# Binder edits at a strand and loop surface of Halococcus PCNA

A histidine at the end of an acidic stretch of loop marks this site, beside strands that mix small hydrophobic side chains with more acidic ones. The target is a Halococcus protein containing the C-terminal domain of proliferating cell nuclear antigen (PCNA).

Target sequence: MSTESHTYDESSATASIQPDDVDTDTAETECPTLTAAVSVGRVQRFLDAIRTVNDEFQLEVTPDGLTGNVVNDSRTTMGSVRLDASACESYQATAGKITIQTSRLREVTRMTSNRDVMRLTLDGDSQTLNVEADGVECSLQMNESTQMSAVSELDEADHPSVCVLEGGELKRVMKAAGHVATEVDFRIEHTRERFVAEANGDSDRLVAPREAADIEELLVGAVPVASTFNLGYLRQIRRPIHKRTEVTLALGTDSPLLVAFDIADGAGHVEYSIAPVVTTDDDEGDE

The starting design was a minibinder of 63 residues that met the target with two helices.

Starting sequence: MSKKLRILAEELKQLTKFLIRMAKKAGDKKLSSAKQRAVIIQQKQFKKVSKKFPKQVKKDLAQ

The binder's first helix lay along target residues Glu217 to Val223. Its second helix crossed the target's strands near Val162, Thr248 and Ala250, then reached the loop running from Asp155 to His159. Each variant was compared with its parent, the best design up to that point. All structures and binding effects described here were predicted by a model, and experiments might show something different.

## Ile41Val and Lys44Phe

Combining Ile41Val and Lys44Phe in the second helix was predicted to be damaging, and the parent was kept. Binder Ile41 had rested against target Ala250 and Leu258, whereas the shorter valine touched His159 instead. Binder Lys44 had formed a salt bridge with target Asp155, and the phenylalanine lay against Asp155 and Glu156 with no charge to offer them. An aromatic ring may be a poor partner for this acidic loop, although the variant did not separate the two edits.

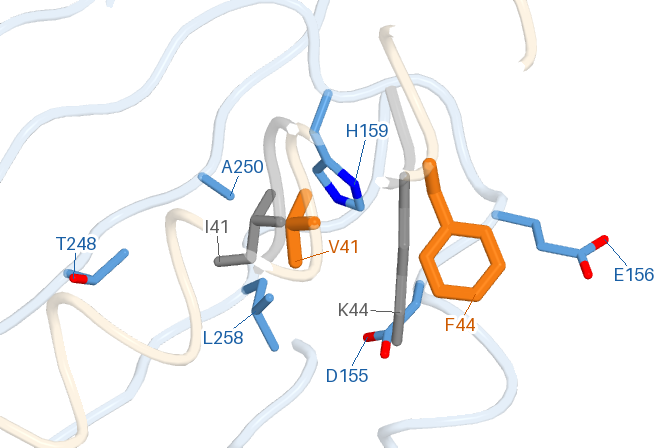
Ile41Val and Lys44Phe, with old side chains in gray, new ones in orange and target residues in blue, including Asp155, Glu156, His159, Ala250 and Leu258. Throughout, dashed lines are the polar contacts of just the one model drawn; the description keeps to bonds found in a majority of the models.

## Ala34Ser and Lys35Arg

The variant with Ala34Ser and Lys35Arg, near the start of the second helix, came out as damaging in the prediction and was set aside. Binder Ala34 had sat against target Val164 and Glu246, with a backbone hydrogen bond to Thr248. Serine kept that bond and also bonded to Thr248 through its side chain, but its packing shifted to Ala260. At binder position 35, arginine exchanged the lysine's salt bridge with target Glu216 for bridges with Glu217 and Glu246. The new polar contacts brought no net benefit, perhaps because they altered how the helix sat on the strands.

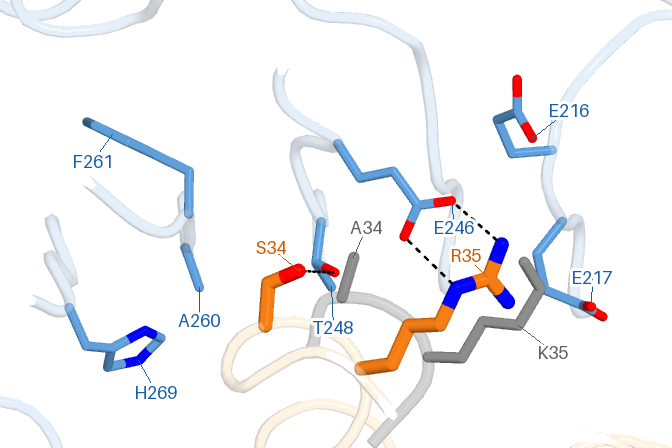
Ala34Ser and Lys35Arg beside target residues including Glu216, Glu217, Glu246, Thr248 and Ala260.

## Arg37Asn and Ala38Ser

Arg37Asn with Ala38Ser was predicted to be severely damaging, so neither edit was carried forward. In the binder's second helix, Arg37 had stretched across target Thr248 and Ala260, close to the like charge of Arg82. Asparagine removed that possible repulsion but retained only the Ala260 contact. Binder Ala38 had packed against target Val162, which serine merely grazed. Losing the long arginine side chain, or placing a hydroxyl beside the target's valines, could each account for the cost.

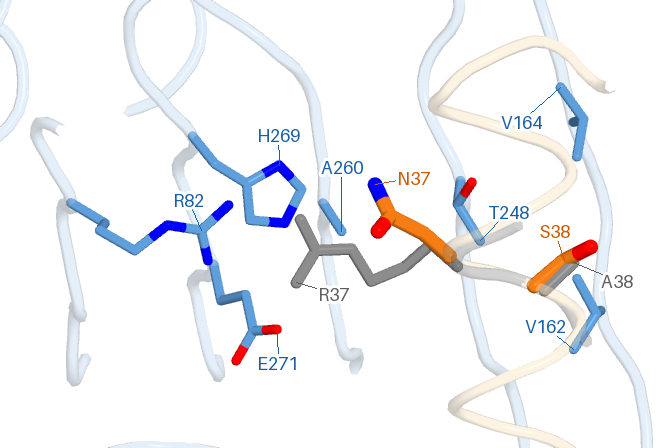
Arg37Asn and Ala38Ser with target residues including Arg82, Val162, Val164, Thr248 and Ala260.

## Gln14Arg and Lys35Gln

Together, Gln14Arg and Lys35Gln were predicted to be tolerated, with no clear change, and the parent stayed. In the binder's first helix, Gln14 had only skimmed target Leu219 to Gly221, while arginine hydrogen bonded to the Val220 backbone and lay against Gly221. In the second helix, glutamine at position 35 gave up the salt bridge with target Glu216. A gain on one helix may have offset a loss on the other, or both may have mattered little.

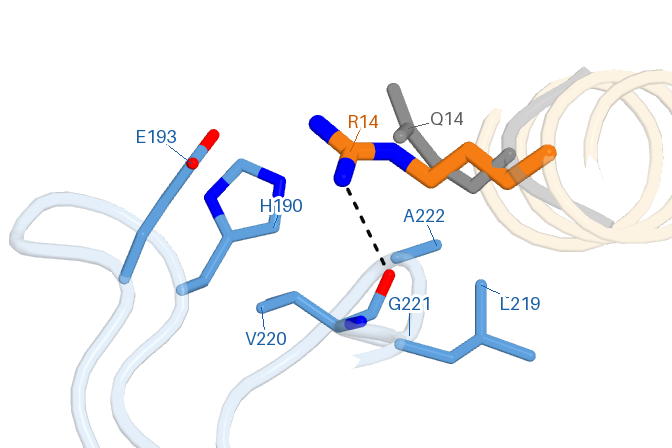
Gln14Arg near target His190, Glu193 and Leu219 to Ala222.

## Ile7Val and Glu10Arg

The prediction for Ile7Val and Glu10Arg, early in the first helix, was neutral: the pair was tolerated but not adopted. Valine kept the isoleucine's contact with target Val223, and arginine lay on target Ala222 as glutamate had. The charge reversal suggests that binder position 10 contributed mainly through the hydrocarbon part of its side chain, which both residues provide.

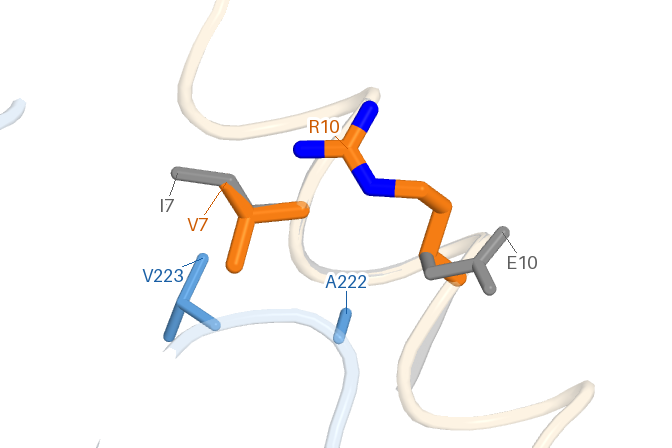
Ile7Val and Glu10Arg beside target Ala222 and Val223, with the old binder superimposed on the new pose.

## Ile7Lys and Gln42Trp

Pairing Ile7Lys with Gln42Trp was predicted to be damaging, and the variant was dropped. Lysine at binder position 7 largely lost the hydrophobic contact with target Val223. In the second helix, Gln42 had hydrogen bonded to the backbone of target His159 and touched Val162 and Leu219, of which tryptophan kept only Leu219. The ring may have been too bulky for this spot, or the lysine a poor match for a valine.

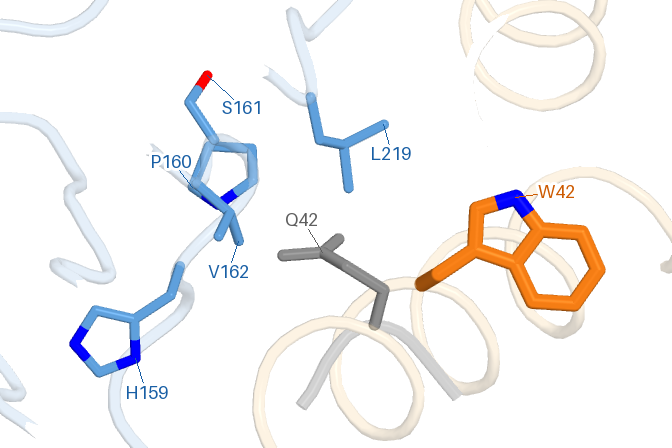
Gln42Trp among target His159, Pro160, Ser161, Val162 and Leu219.

## Leu5Ala

On its own, Leu5Ala was predicted to be advantageous, and this variant became the parent. Neither leucine nor alanine at this position in the first helix made lasting contact with the target, so the contacts do not explain the gain. Alanine favors helices, and an effect on the binder's own fold is one possibility.

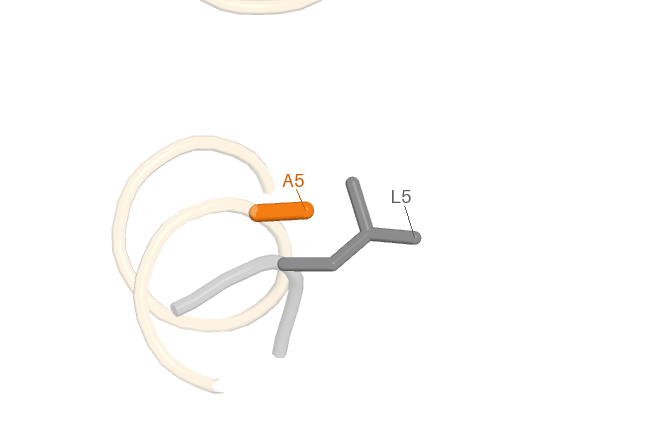
Leu5Ala, with no target residue near enough to be drawn.

## Arg21Asn and Ile40Glu

Adding Arg21Asn and Ile40Glu was advantageous in the prediction, and both joined Leu5Ala in the parent. Binder Arg21, in the first helix, had formed a salt bridge with target Glu217 and a hydrogen bond to the Leu218 backbone, and asparagine kept neither. Position 40, in the second helix, had no persistent target contact before or after. However, nearby binder Arg37 gained a salt bridge with target Asp155 and packing against Glu271. The benefit may have come indirectly through that arginine, but it cannot be assigned to either edit.

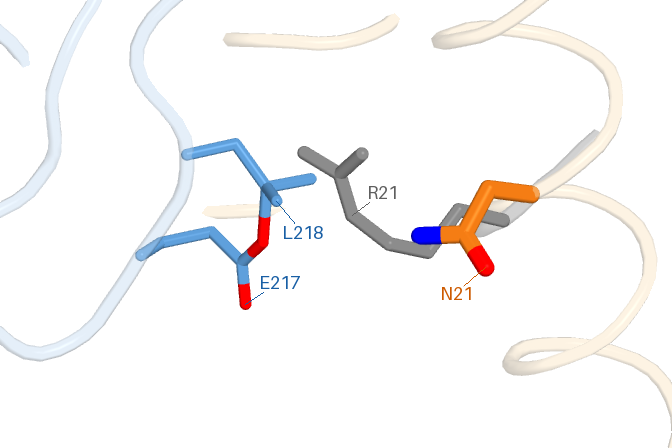
Arg21Asn beside target Glu217 and Leu218.

## Asp28Arg and Gln42Ala

Asp28Arg and Gln42Ala were predicted to be advantageous as a pair and were carried forward. Position 28, in the first helix, did not engage the target with either side chain. Alanine at binder position 42 lost the hydrogen bond to the target's His159 backbone and the contact with Val162, leaving a faint touch on Leu219. Elsewhere, binder Gln14 and Leu15 settled against target Val220 and Leu219, and binder Lys48 gained a salt bridge with target Asp158. A smaller residue at position 42 may have let the helices seat better, though a more positive charge near an acidic target could also have helped.

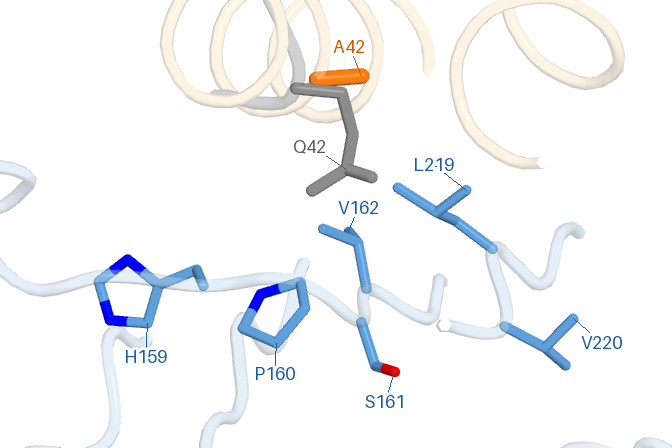
Gln42Ala with target His159 to Val162, Leu219 and Val220.

## Lys35Leu and Gln45Tyr

A damaging effect was predicted for Lys35Leu with Gln45Tyr, both in the second helix, and the parent was retained. Leucine lay against target Val164 and Glu217 but could not replace the lysine's salt bridge with Glu216. Binder Gln45 had hydrogen bonded to the target's His159 backbone and touched His159 and Pro160, whereas tyrosine rested on Asp158 and Pro160 without that bond. One plausible cost was putting a nonpolar leucine beside the target's glutamates.

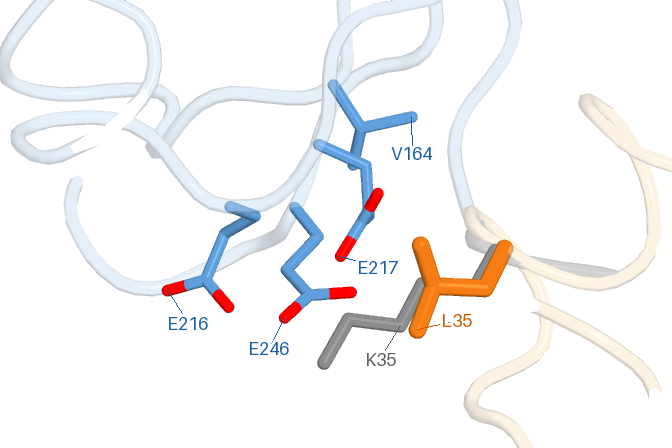
Lys35Leu among target Val164, Glu216, Glu217 and Glu246.

## Ile41Ser

The single edit Ile41Ser was predicted to be tolerated, leaving the variant level with the parent, which stayed. Binder Ile41 had packed against target Val162, Ala250 and Leu258, while serine scarcely reached the surface. Binder Arg37 gained contact with target Thr248, and binder Lys44 lost its salt bridge with Asp155. Both the hydrophobic packing and that bridge therefore seemed dispensable here. This hints that phenylalanine was the burden in the Ile41Val and Lys44Phe variant, although the parent differed.

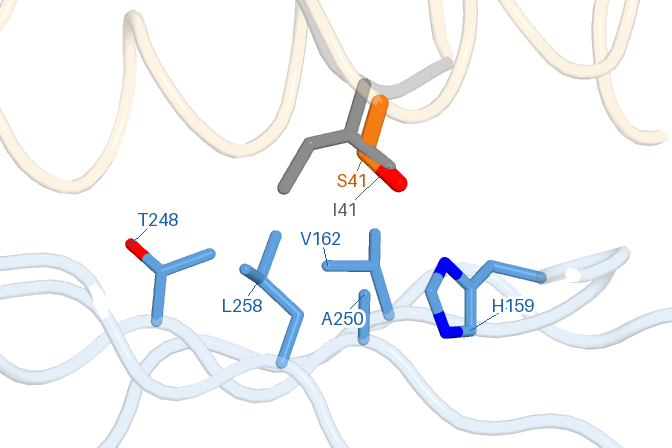
Ile41Ser facing target His159, Val162, Thr248, Ala250 and Leu258.

## Glu10Leu and Ala34Leu

Glu10Leu combined with Ala34Leu was predicted to be strongly damaging and was not kept. Leucine at binder position 10 preserved the contact with target Ala222. At position 34, leucine lost the backbone hydrogen bond to target Thr248 and spread across Glu246, Phe261 and Asp262. Since position 10 had already accepted arginine, the likelier cause was the larger side chain at 34 pushing the helix off the strand, though this edit was not tested alone.

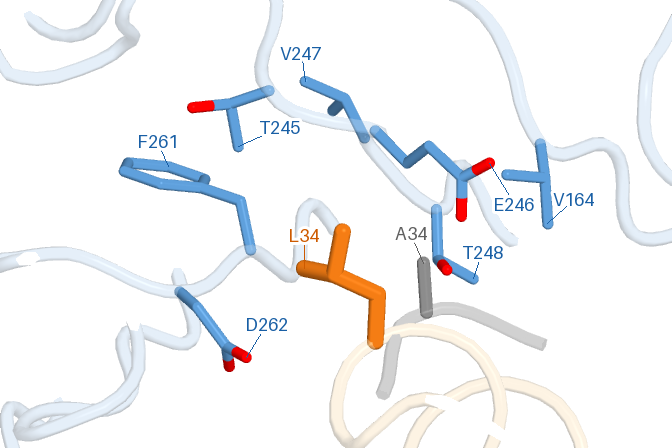
Ala34Leu with target residues including Val164, Glu246, Thr248, Phe261 and Asp262.

## Gln45Tyr

By itself, Gln45Tyr was predicted to be tolerated, with no gain to displace the parent. Tyrosine again traded the hydrogen bond to the target's His159 backbone for contact with Asp158 while remaining on Pro160. Binder Glu11 picked up contacts with target Gly221 and Ala222, which may have compensated. Because the parent was the same, this result points to Lys35Leu as the source of the damage when the two were combined.

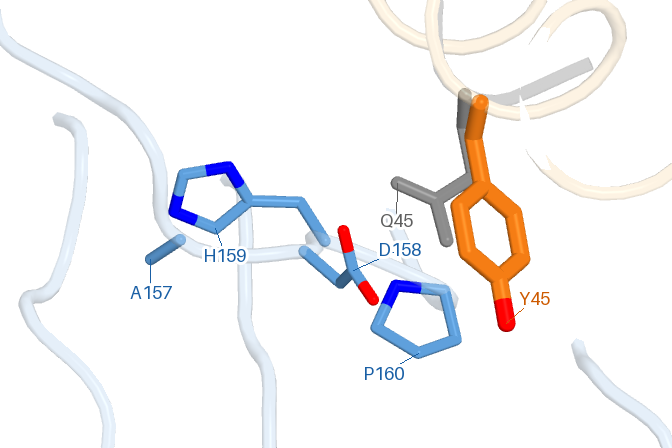
Gln45Tyr beside target Ala157, Asp158, His159 and Pro160.

## Ala23Arg and Gln45Tyr

Ala23Arg alongside Gln45Tyr was also tolerated in the prediction, and the parent was unchanged. Position 23, in the binder's first helix, made no sustained target contact as alanine or arginine, and the tyrosine lay on target Asp158 and Pro160 as before. Extra positive charge away from the interface thus appeared insufficient to help.

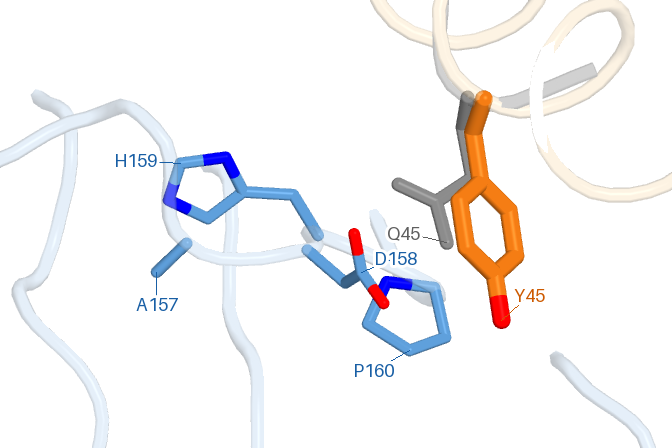
Gln45Tyr with the target loop from Ala157 to Pro160.

## The design with Leu5Ala, Arg21Asn, Asp28Arg, Ile40Glu and Gln42Ala

The best design overall carried these five edits, which together were predicted to be highly advantageous relative to the start. Its interface was modelled with confidence.

Final sequence: MSKKARILAEELKQLTKFLINMAKKAGRKKLSSAKQRAVEIAQKQFKKVSKKFPKQVKKDLAQ

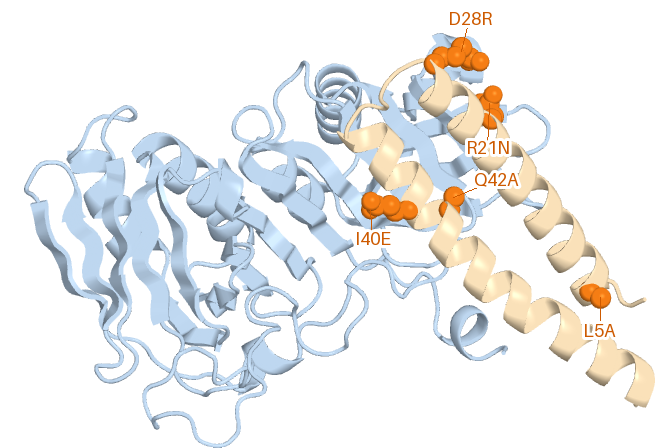
The whole final complex, with the target in pale blue, the binder in pale orange and the side chains that differ from the start as orange spheres.

## What this target wants from a binder

The predictions favored a second helix seated closely on the target's strands. That meant a small alanine at binder position 34, with its backbone bond to target Thr248, along with alanine at 38 and a long arginine at 37 reaching target Asp155 and Glu271. The largest predicted losses involved these positions, always in paired edits. Just before them, binder Ser32 and Ser33 hydrogen bonded to target Glu246 and Asp262, though neither was varied.

Around this center, the favored design matched acidic patches with lysines: binder positions 25 and 35 faced target Glu217 and Glu216, and positions 44, 48 and 52 faced Asp155 and Asp158. The first helix supplied hydrophobic contact, with Ile7 on target Val223 and Leu15 and Phe18 on Leu219. Binder positions 10, 41 and 45 accepted quite different side chains, and the retained edits all ended up with little or no target contact, so positions outside the interface deserve attention too.

Overall, the predictions favored keeping binder positions 34 and 42 small and position 7 hydrophobic. They argued against nonpolar side chains at 35 and 44, serine at 34 or 38, and shortening Arg37.